KdsC is a 3-deoxy-D-manno-octulosonate 8-phosphate phosphatase, and our target is a version from Verrucomicrobiota, possibly a single domain of it.

Target sequence: MRQRLARVKLLLCDVDGVLTDGRVFMGNGSEFKAFSIQDGLGLRLLQKAGVKLGWISARPSAVTTQRAEDLKVDFLIQDKGSKVVAAEGLRAQLGLGWEEICFVGDDLVDLGLLRRVGLPVVVANGIAEAKALAAWVTQASGGHGAVREVATAILKAQGRWDALVAEFSA

The starting minibinder, 67 residues long: SVEEVYRLVSRIFRSRFGDRLLSVRVERLSDGLYRVYVRYRDGDDVVDEVVYVAVDAGGNIVPARRS

Here is the predicted structure of the unmutated complex.
């Protein structure tokens, strides 16, 4: 596990059910999504450590776009196509091996990518079929710190966490 | 409007958390796009969330009852 975490250069996340709890509040053409602020800090700290961030969603959403902009997410893909195809494109563009990619998923549409990445992670609220493919199932649920849990583990395995704790304790 | 978004988000979070809802602060980003900071108590923890709201040209914000 520690070696897989140490190799991560790209963190890919599903959005609904991973960065959120999967609830989408909609009315007559309106929607909103709630995101964890803890996840946000974790993702920003990963970027400072040199890990690229990619969000892959099968559902286009203006609110997801705005959250990604606020966090300066490196890659946002919101088309209805295959997540495997999208991730392969990013992998090729960045010159990465699958062993350098972590993906956090929760549902059926994630199974193809979970089978391919070097570090497949599934959130506590994920379906059993996704969890069966995971190298690790988070204790926290999507939208409630699951991505912060993953970010923290990567930072620890890459030797960056203690310095961050010291910096924030000052 | 900011006021309408405030009432919507407050209603949803108060429905779930009651008097554990600590604060709601709304920021308008652009026409029909808002960012809302929500703080509430969950057990012994204080939780911070950010909610993004998009409103269509009709201006109506109606929460989905089951989603």
């Amino acid at each position: 596990m520690r070696q897989r975490l140490a190799r991560v250069k790209l963190l890919l996340c599903d959005v609904d059910g991973v960065l959120t709890d999967g609830r989408v509040f909609m009315g007559n053409g309106s929607e909103f999504k709630a995101f964890s602020i803890q996840d946000g800090l974790g993702l920003r700290l990963l970027q400072k450590a040199g890990v690229k961030l990619g969000w892959i969603s099968a559902r286009p959403s203006a609110v997801t776009t705005q959250r990604a902009e606020d966090l300066k997410v490196d890659f946002l893909i919101q088309d209805k196509g295959s997540k495997v195809v999208a991730a392969e494109g990013l992998r090729a563009q960045l010159g990465l091996g699958w062993e350098e990619i972590c993906f956090v998923g929760d549902d059926l549409v994630d199974l193809g990518l979970l089978r391919r990445v070097g570090l497949p992670v599934v959130v506590a609220n994920g379906i059993a079929e996704a969890k069966a493919l995971a190298a690790w199932v988070t204790q926290a649920s999507g939208g409630h710190g699951a991505v912060r849990e993953v970010a923290t583990a990567i930072l620890k395995a890459q030797g960056r966490w203690d310095a961050l704790v010291a910096e924030f304790s000052a | 409007s900011v006021e309408e978004v405030y009432r919507l988000v407050s209603r949803i979070f108060r429905s779930r958390f009651g008097d554990r809802l600590l604060s709601v602060r709304v920021e308008r980003l652009s026409d029909g796009l808002y960012r809302v900071y929500v703080r509430y108590r969950d057990g012994d923890d204080v939780v911070d969330e950010v909610v993004y709201v998009a409103v269509d040209a009709g201006g109506n914000i109606v929460p989905a009852r089951r989603s």

The site centres on two target strands, V24 to G27 and S30 to S36, which carry the aromatic residues F25, F32 and F35. Around them lie a loop with D21 and R23, a helix bearing V63, Q66, R67 and D70, and I37, G143 and H144.

Every structure and binding effect here is computed, so treat each as a plausible estimate that nobody has measured. Each variant is compared with the reference, the best design so far. At first that is the starting design, which has no reliable predicted position on the target.

Which direction does predicted binding move with V53Y? Downward. Position 53 lies in the binder's third strand, but neither version settles convincingly on the target, so there are no contacts to explain the loss. Valine stays.

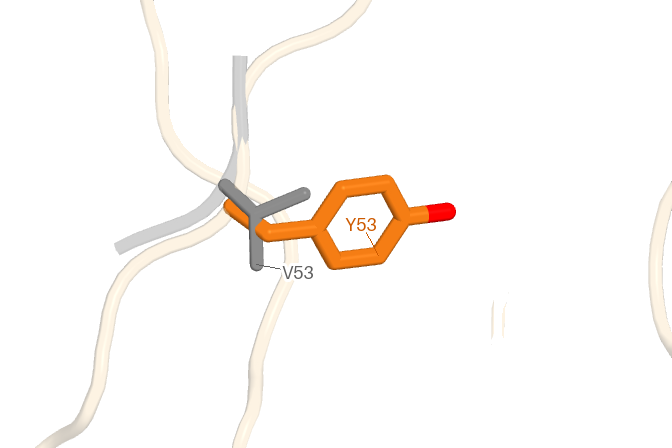
V53Y, with the old binder laid onto the new pose, the old side chain gray and the new one orange; target residues, blue in other close-ups, are too distant to appear. Throughout, dashed lines are the polar contacts of just the one model drawn; the text goes by what most predictions agree on, which may be fewer bonds.

What happens to binding in the S67Q variant? It is predicted to stay put. The substitution lengthens a polar side chain at the binder's C-terminus, and the binding mode remains undefined. The reference keeps its serine.

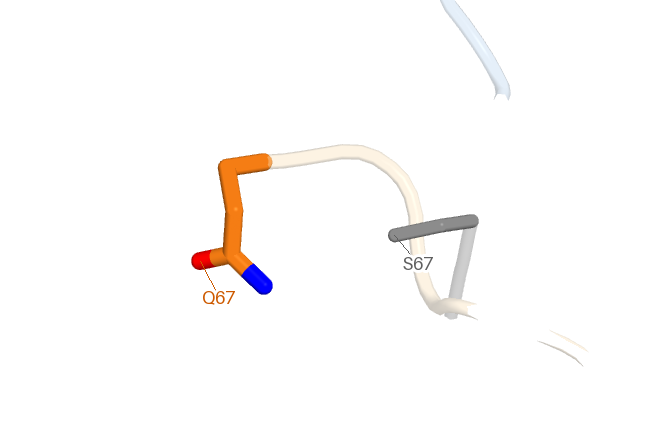
S67Q, with the old binder laid onto the new pose and no target residue near enough to draw.

Is the expected effect of I12E on affinity positive, negative, or null? Null. An acid replaces a hydrophobic residue in the binder's helix, but with neither design reliably docked, the tie says little about this position. I12 remains.

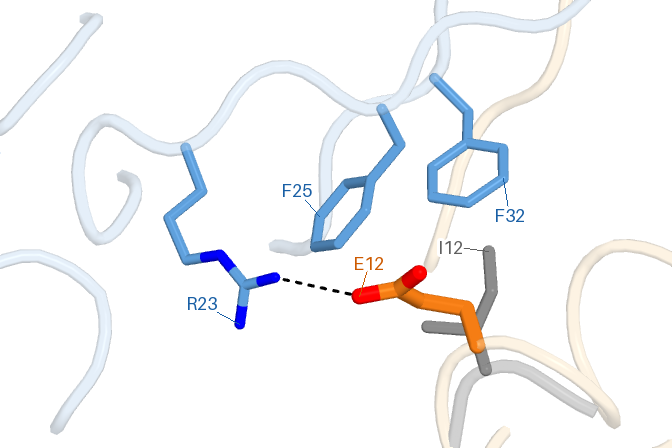
I12E beside target R23, F25 and F32.

Is it true that E49L would leave binding unaffected? No, predicted binding rises. The binder now takes a defined position, with L49 of its third strand grazing target F35, S36, I37 and G143. Leucine may suit this largely nonpolar patch, though such light contacts hardly explain the gain. This variant becomes the reference.

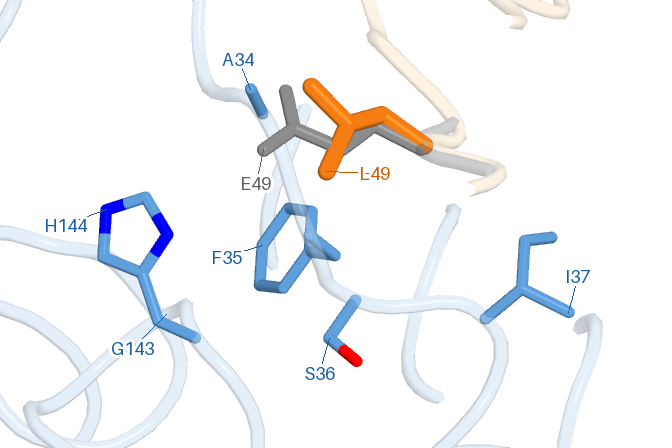
E49L among target A34, F35, S36, I37, G143 and H144.

How would you characterise the outcome of A54L? Modelled binding improves. With either side chain, this third-strand residue makes a backbone hydrogen bond to target E31, so the contacts offer no explanation. A longer side chain may simply sit better in the strand. L54 is carried forward.

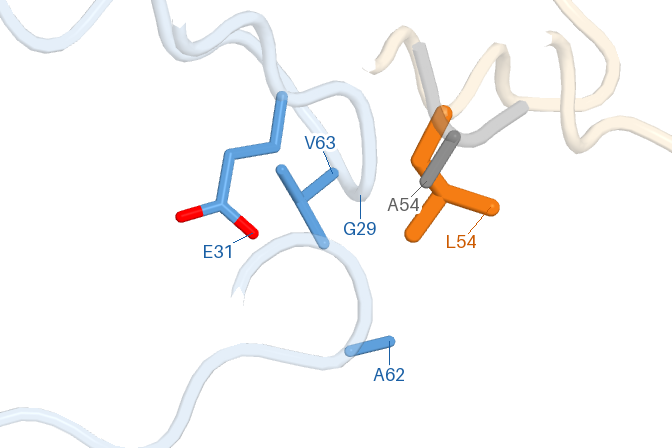
A54L near target G29, E31, A62 and V63.

Which way does predicted binding move with P63G? Sharply downward. In the reference, this binder loop proline rests against target F25; with glycine, the binder has no dependable placement. The substitution removes a nonpolar ring and loosens the backbone, and either could be responsible. Proline stays.

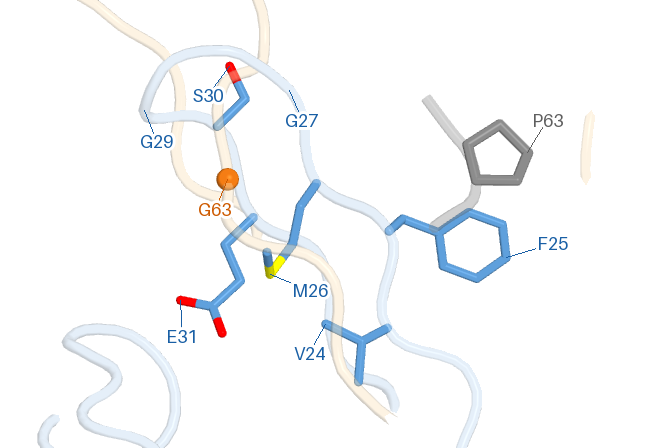
P63G laid onto the earlier design's pose, near target V24, F25, M26 and S30.

What happens to binding in the V53N variant? It is expected to fall steeply. Binder V53 now lies against target F32, and asparagine leaves the whole complex uncertain. A polar amide is probably a poor partner for that ring, and asparagine also favors strands less than valine does. The variant is dropped.

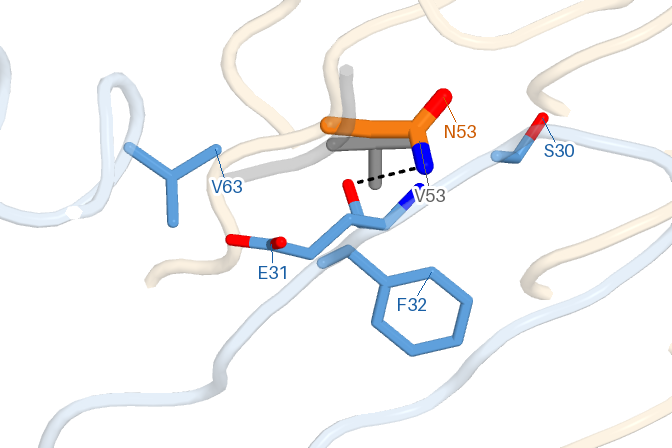
V53N with target S30, E31, F32 and V63.

Is the computed effect of I12L/R16M on affinity positive, negative, or null? Negative. In the binder's helix, L12 keeps the contact with target F32 and adds F25. R16 had formed a salt bridge with target D21, despite sitting near the like charge of target R23, whereas M16 only brushes R23. Losing the bridge is a plausible cause, but the two substitutions are not separated. Neither is kept.

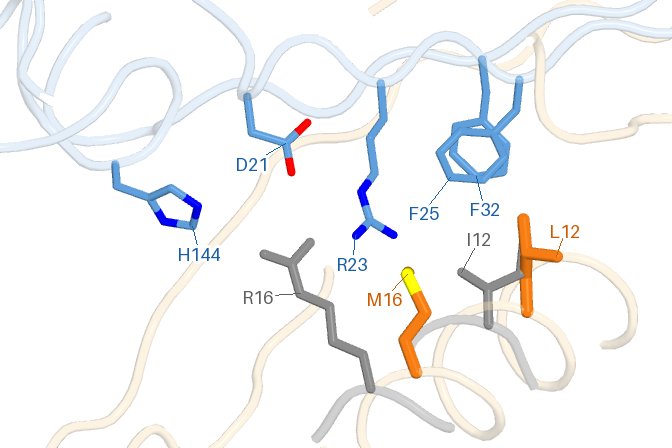
I12L/R16M with target D21, R23, F25, F32 and H144.

Would Y52N leave binding to the target unaffected? No, predicted binding drops heavily. Binder Y52 pairs its backbone with target K33, nestles against F35, V63, Q66, R67 and D70, and hydrogen bonds to the last two. Asparagine is presumably too short to reach from strand to helix this way, and no clear binding mode survives. Y52 stays.

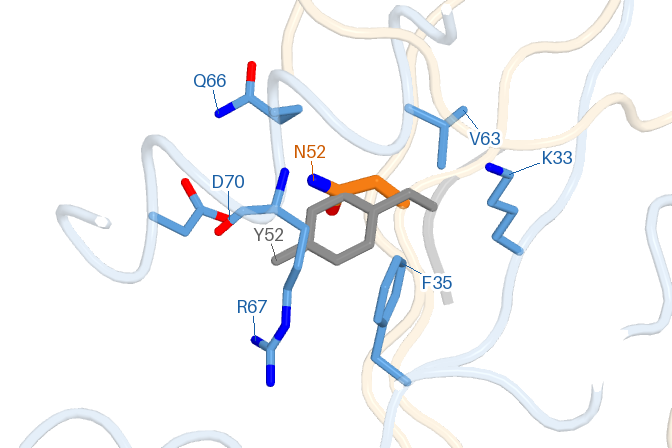
Y52N laid onto the earlier design's pose, with target K33, F35, V63, Q66, R67 and D70.

How does binding fare with R16E/L49E? It is essentially unchanged in the prediction. Binder position 16 trades its salt bridge with target D21 for one with R23, ending the pairing of like charges. E49 skims much the same patch as leucine, while binder F13 loses contact with target F32.

Glutamate at 49 is therefore compatible with a docked binder in this setting. The substitutions may offset each other, or both may matter little here. The reference keeps R16 and L49.

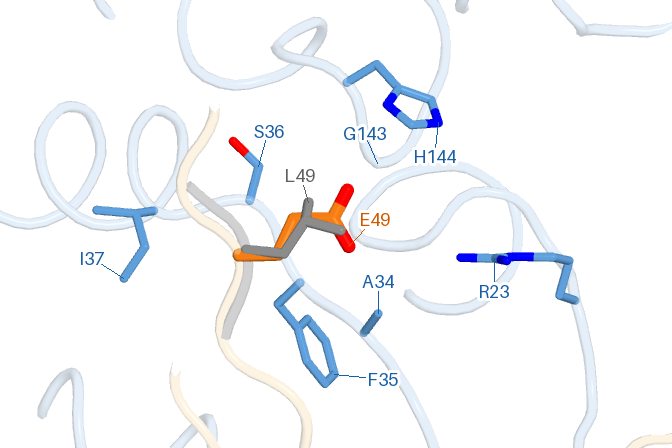
L49E with target R23, A34, F35, I37, G143 and H144.

In which direction does L33H move modelled binding? Downward. L33, in the binder's second strand, leans on Q66 of the target helix. Histidine gives that up for a glancing contact with target A62, suggesting that the flat, more polar ring fits this surface less well. Leucine is retained.

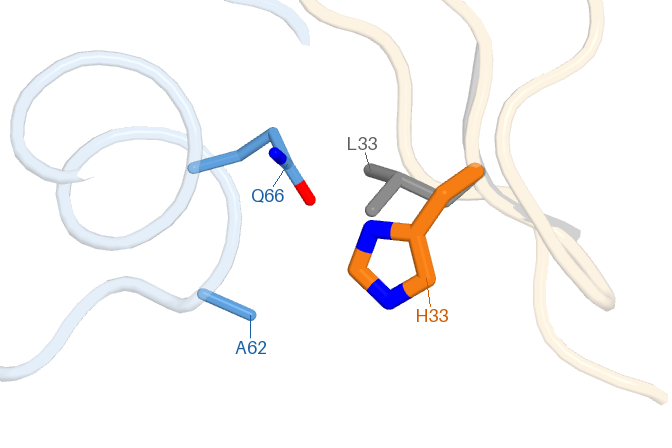
L33H beside target A62 and Q66.

What happens to binding in the V50M/V62A/R65E variant? It is predicted to go up. In the third strand, M50 keeps the backbone hydrogen bond to target F35 and the contact with I37, but no longer packs against F35. In the binder's loop, A62 loses a backbone bond to target M26 and only grazes F25 and M26. Position 65, in the fourth strand, has no lasting contact before or after.

These contacts do not explain the gain, and no single substitution can claim it. All three enter the reference.

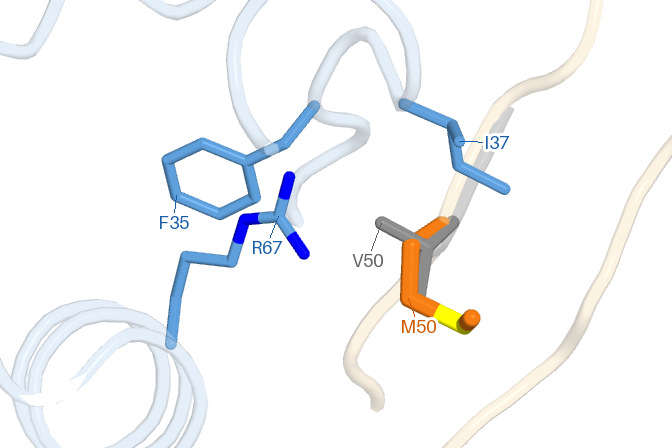
V50M with target F35, I37 and R67.

Is the predicted effect of Y52E positive, negative, or null? Strongly negative. The binder again loses its defined position. Glutamate might in principle pair with target R67, but it would also approach target D70, and it has no ring to lay against F35 and V63. Together with Y52N, this suggests that polarity cannot replace tyrosine's bulk. The reference stands.

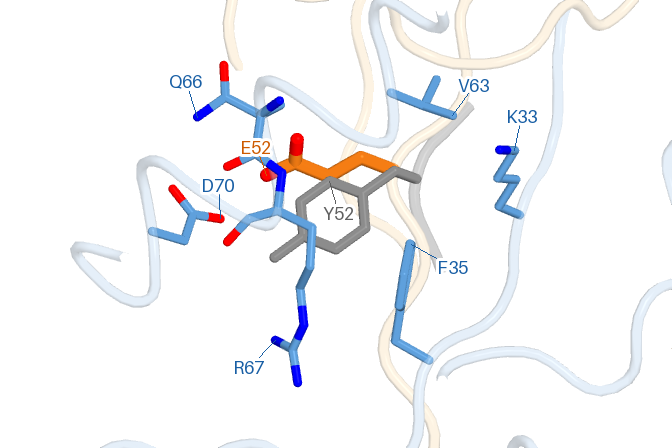
Y52E laid onto the earlier design's pose, with target F35, V63, R67 and D70.

Is it true that V9F/L29Y would leave binding as it is? No, computed binding falls a long way. V9 in the binder's helix touches target F32, and L29 in a binder loop touches target Q66. With both enlarged to aromatics, no convincing complex forms. Crowding is a reasonable guess, though either position could be the source. Both substitutions are discarded.

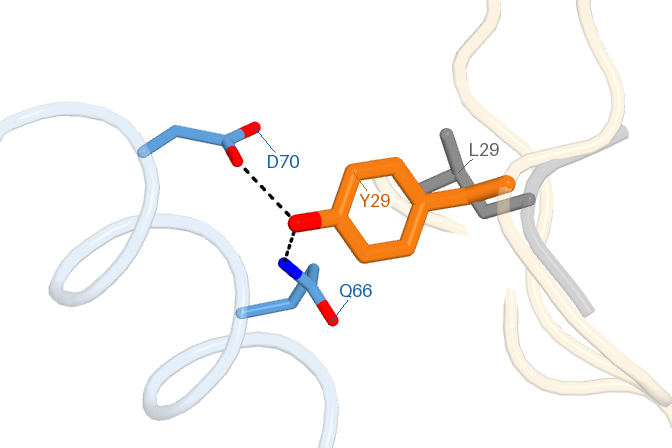
L29Y near target Q66 and D70.

How would you describe the outcome of I12L/V51E/A64F? Predicted binding is severely impaired. In the reference, binder I12 meets target F25 and F32, binder V51 covers F32 and A34, and binder A64 lightly touches V24 and F25. The variant cannot be placed reliably. Putting a charge on the nonpolar patch under V51 is a natural suspect, but the other substitutions may contribute. None is kept.

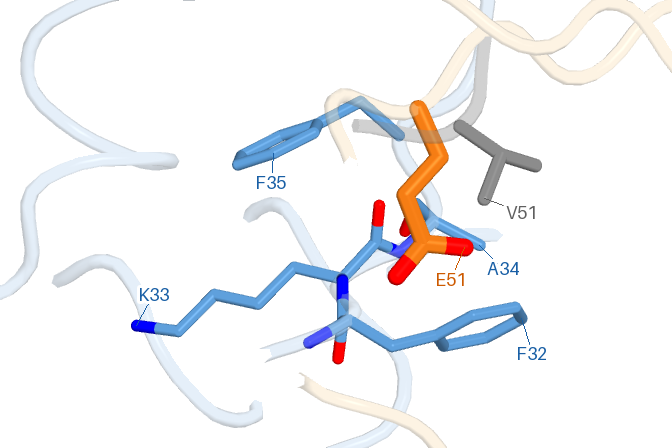
V51E laid onto the earlier design's pose, with target F32, K33, A34 and F35.

Which direction does expected binding move with L54K? Nowhere; it stays about flat. The backbone bond to target E31 persists, and lysine gains no salt bridge with that acid. The position seems to accept a long side chain whether charged or nonpolar. L54 remains.

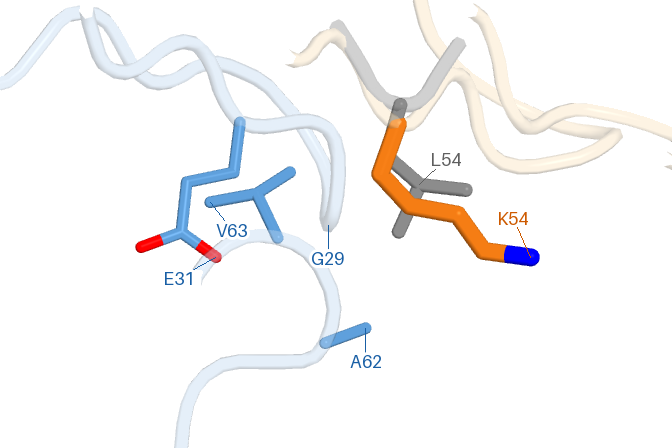
L54K near target G29, E31, A62 and V63.

What happens to binding in the G32R/A64K variant? The prediction is that it rises. Binder loop position 32, previously without a stable contact, now hydrogen bonds to the backbone of target G29. K64 replaces alanine's faint contacts with a backbone bond to target M26.

The neighbors shift too. Binder P63 gains contact with target M26, binder E65 with target F25, and binder R66 leaves target G22 and pairs its backbone with V24. Binder D56 and I61 both release target S30. Better pairing of the fourth strand may underlie the gain, though neither substitution is tested alone. Both are carried forward.

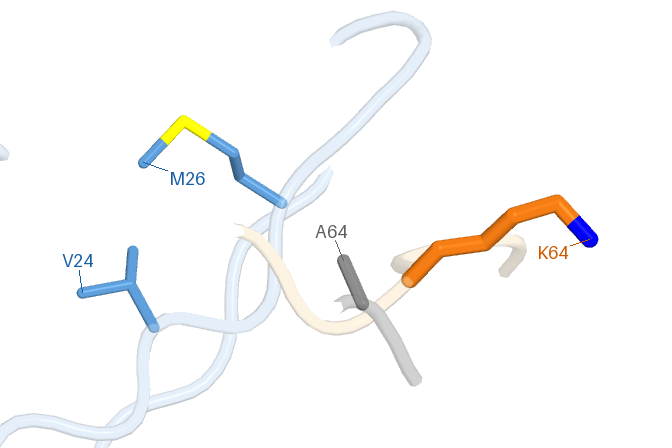
A64K alongside target V24 and M26.

Is the modelled effect of I12V on affinity positive, negative, or null? Null. The smaller valine still reaches target F25 and F32, and binder L8 takes over from V9 in touching F32. The helix appears able to adjust to the missing carbon. The reference keeps I12.

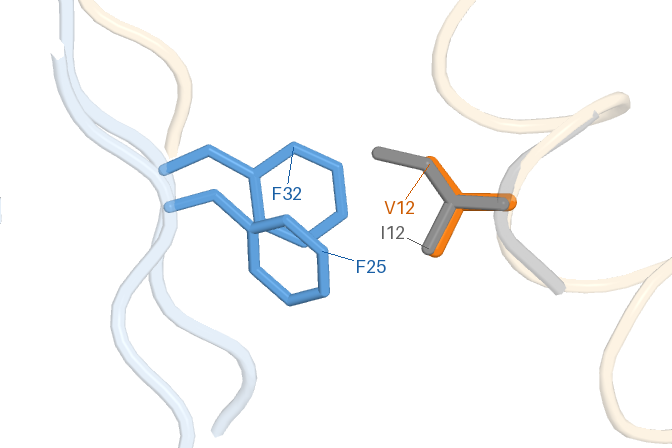
I12V against target F25 and F32.

The best design overall is G32R/E49L/V50M/A54L/V62A/A64K/R65E. It has a well-defined modelled interface and is predicted to bind far better than the start.

Final sequence: SVEEVYRLVSRIFRSRFGDRLLSVRVERLSDRLYRVYVRYRDGDDVVDLMVYVLVDAGGNIAPKERS

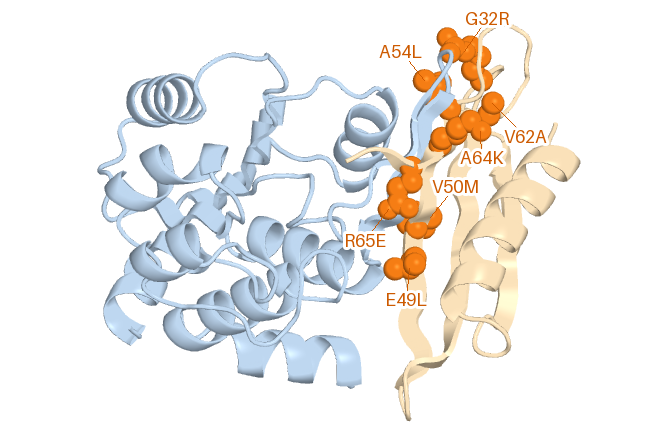
The final complex, with the target pale blue, the binder pale orange and side chains that differ from the start as orange spheres.

For this target, the predictions favor a binder that pairs backbones with both strands of the site. Binder positions 48, 50, 52 and 54 bond to target I37, F35, K33 and E31, while positions 64 and 66 bond to target M26 and V24. Among side chains, they favor tyrosine at 52, reaching from target F35 to the helix, and a hydrophobic cluster of binder V9, I12, F13, V51 and V53 around target F32. Proline suits position 63, against target F25, and leucine suits 33, against target Q66.

Polar contacts complete the modelled interface: binder R16, R35 and E65 form salt bridges with target D21, D70 and R23, and binder R32 reaches the backbone of target G29. There is some latitude, with isoleucine or valine at 12, leucine or lysine at 54, and glutamates at 16 and 49 when introduced together.

The predictions argue against smaller polar residues at 52, asparagine or tyrosine at 53, glycine at 63 and histidine at 33. Aromatics at 9 and 29, methionine at 16 and an acid at 51 also deserve caution, although each was seen only alongside other substitutions.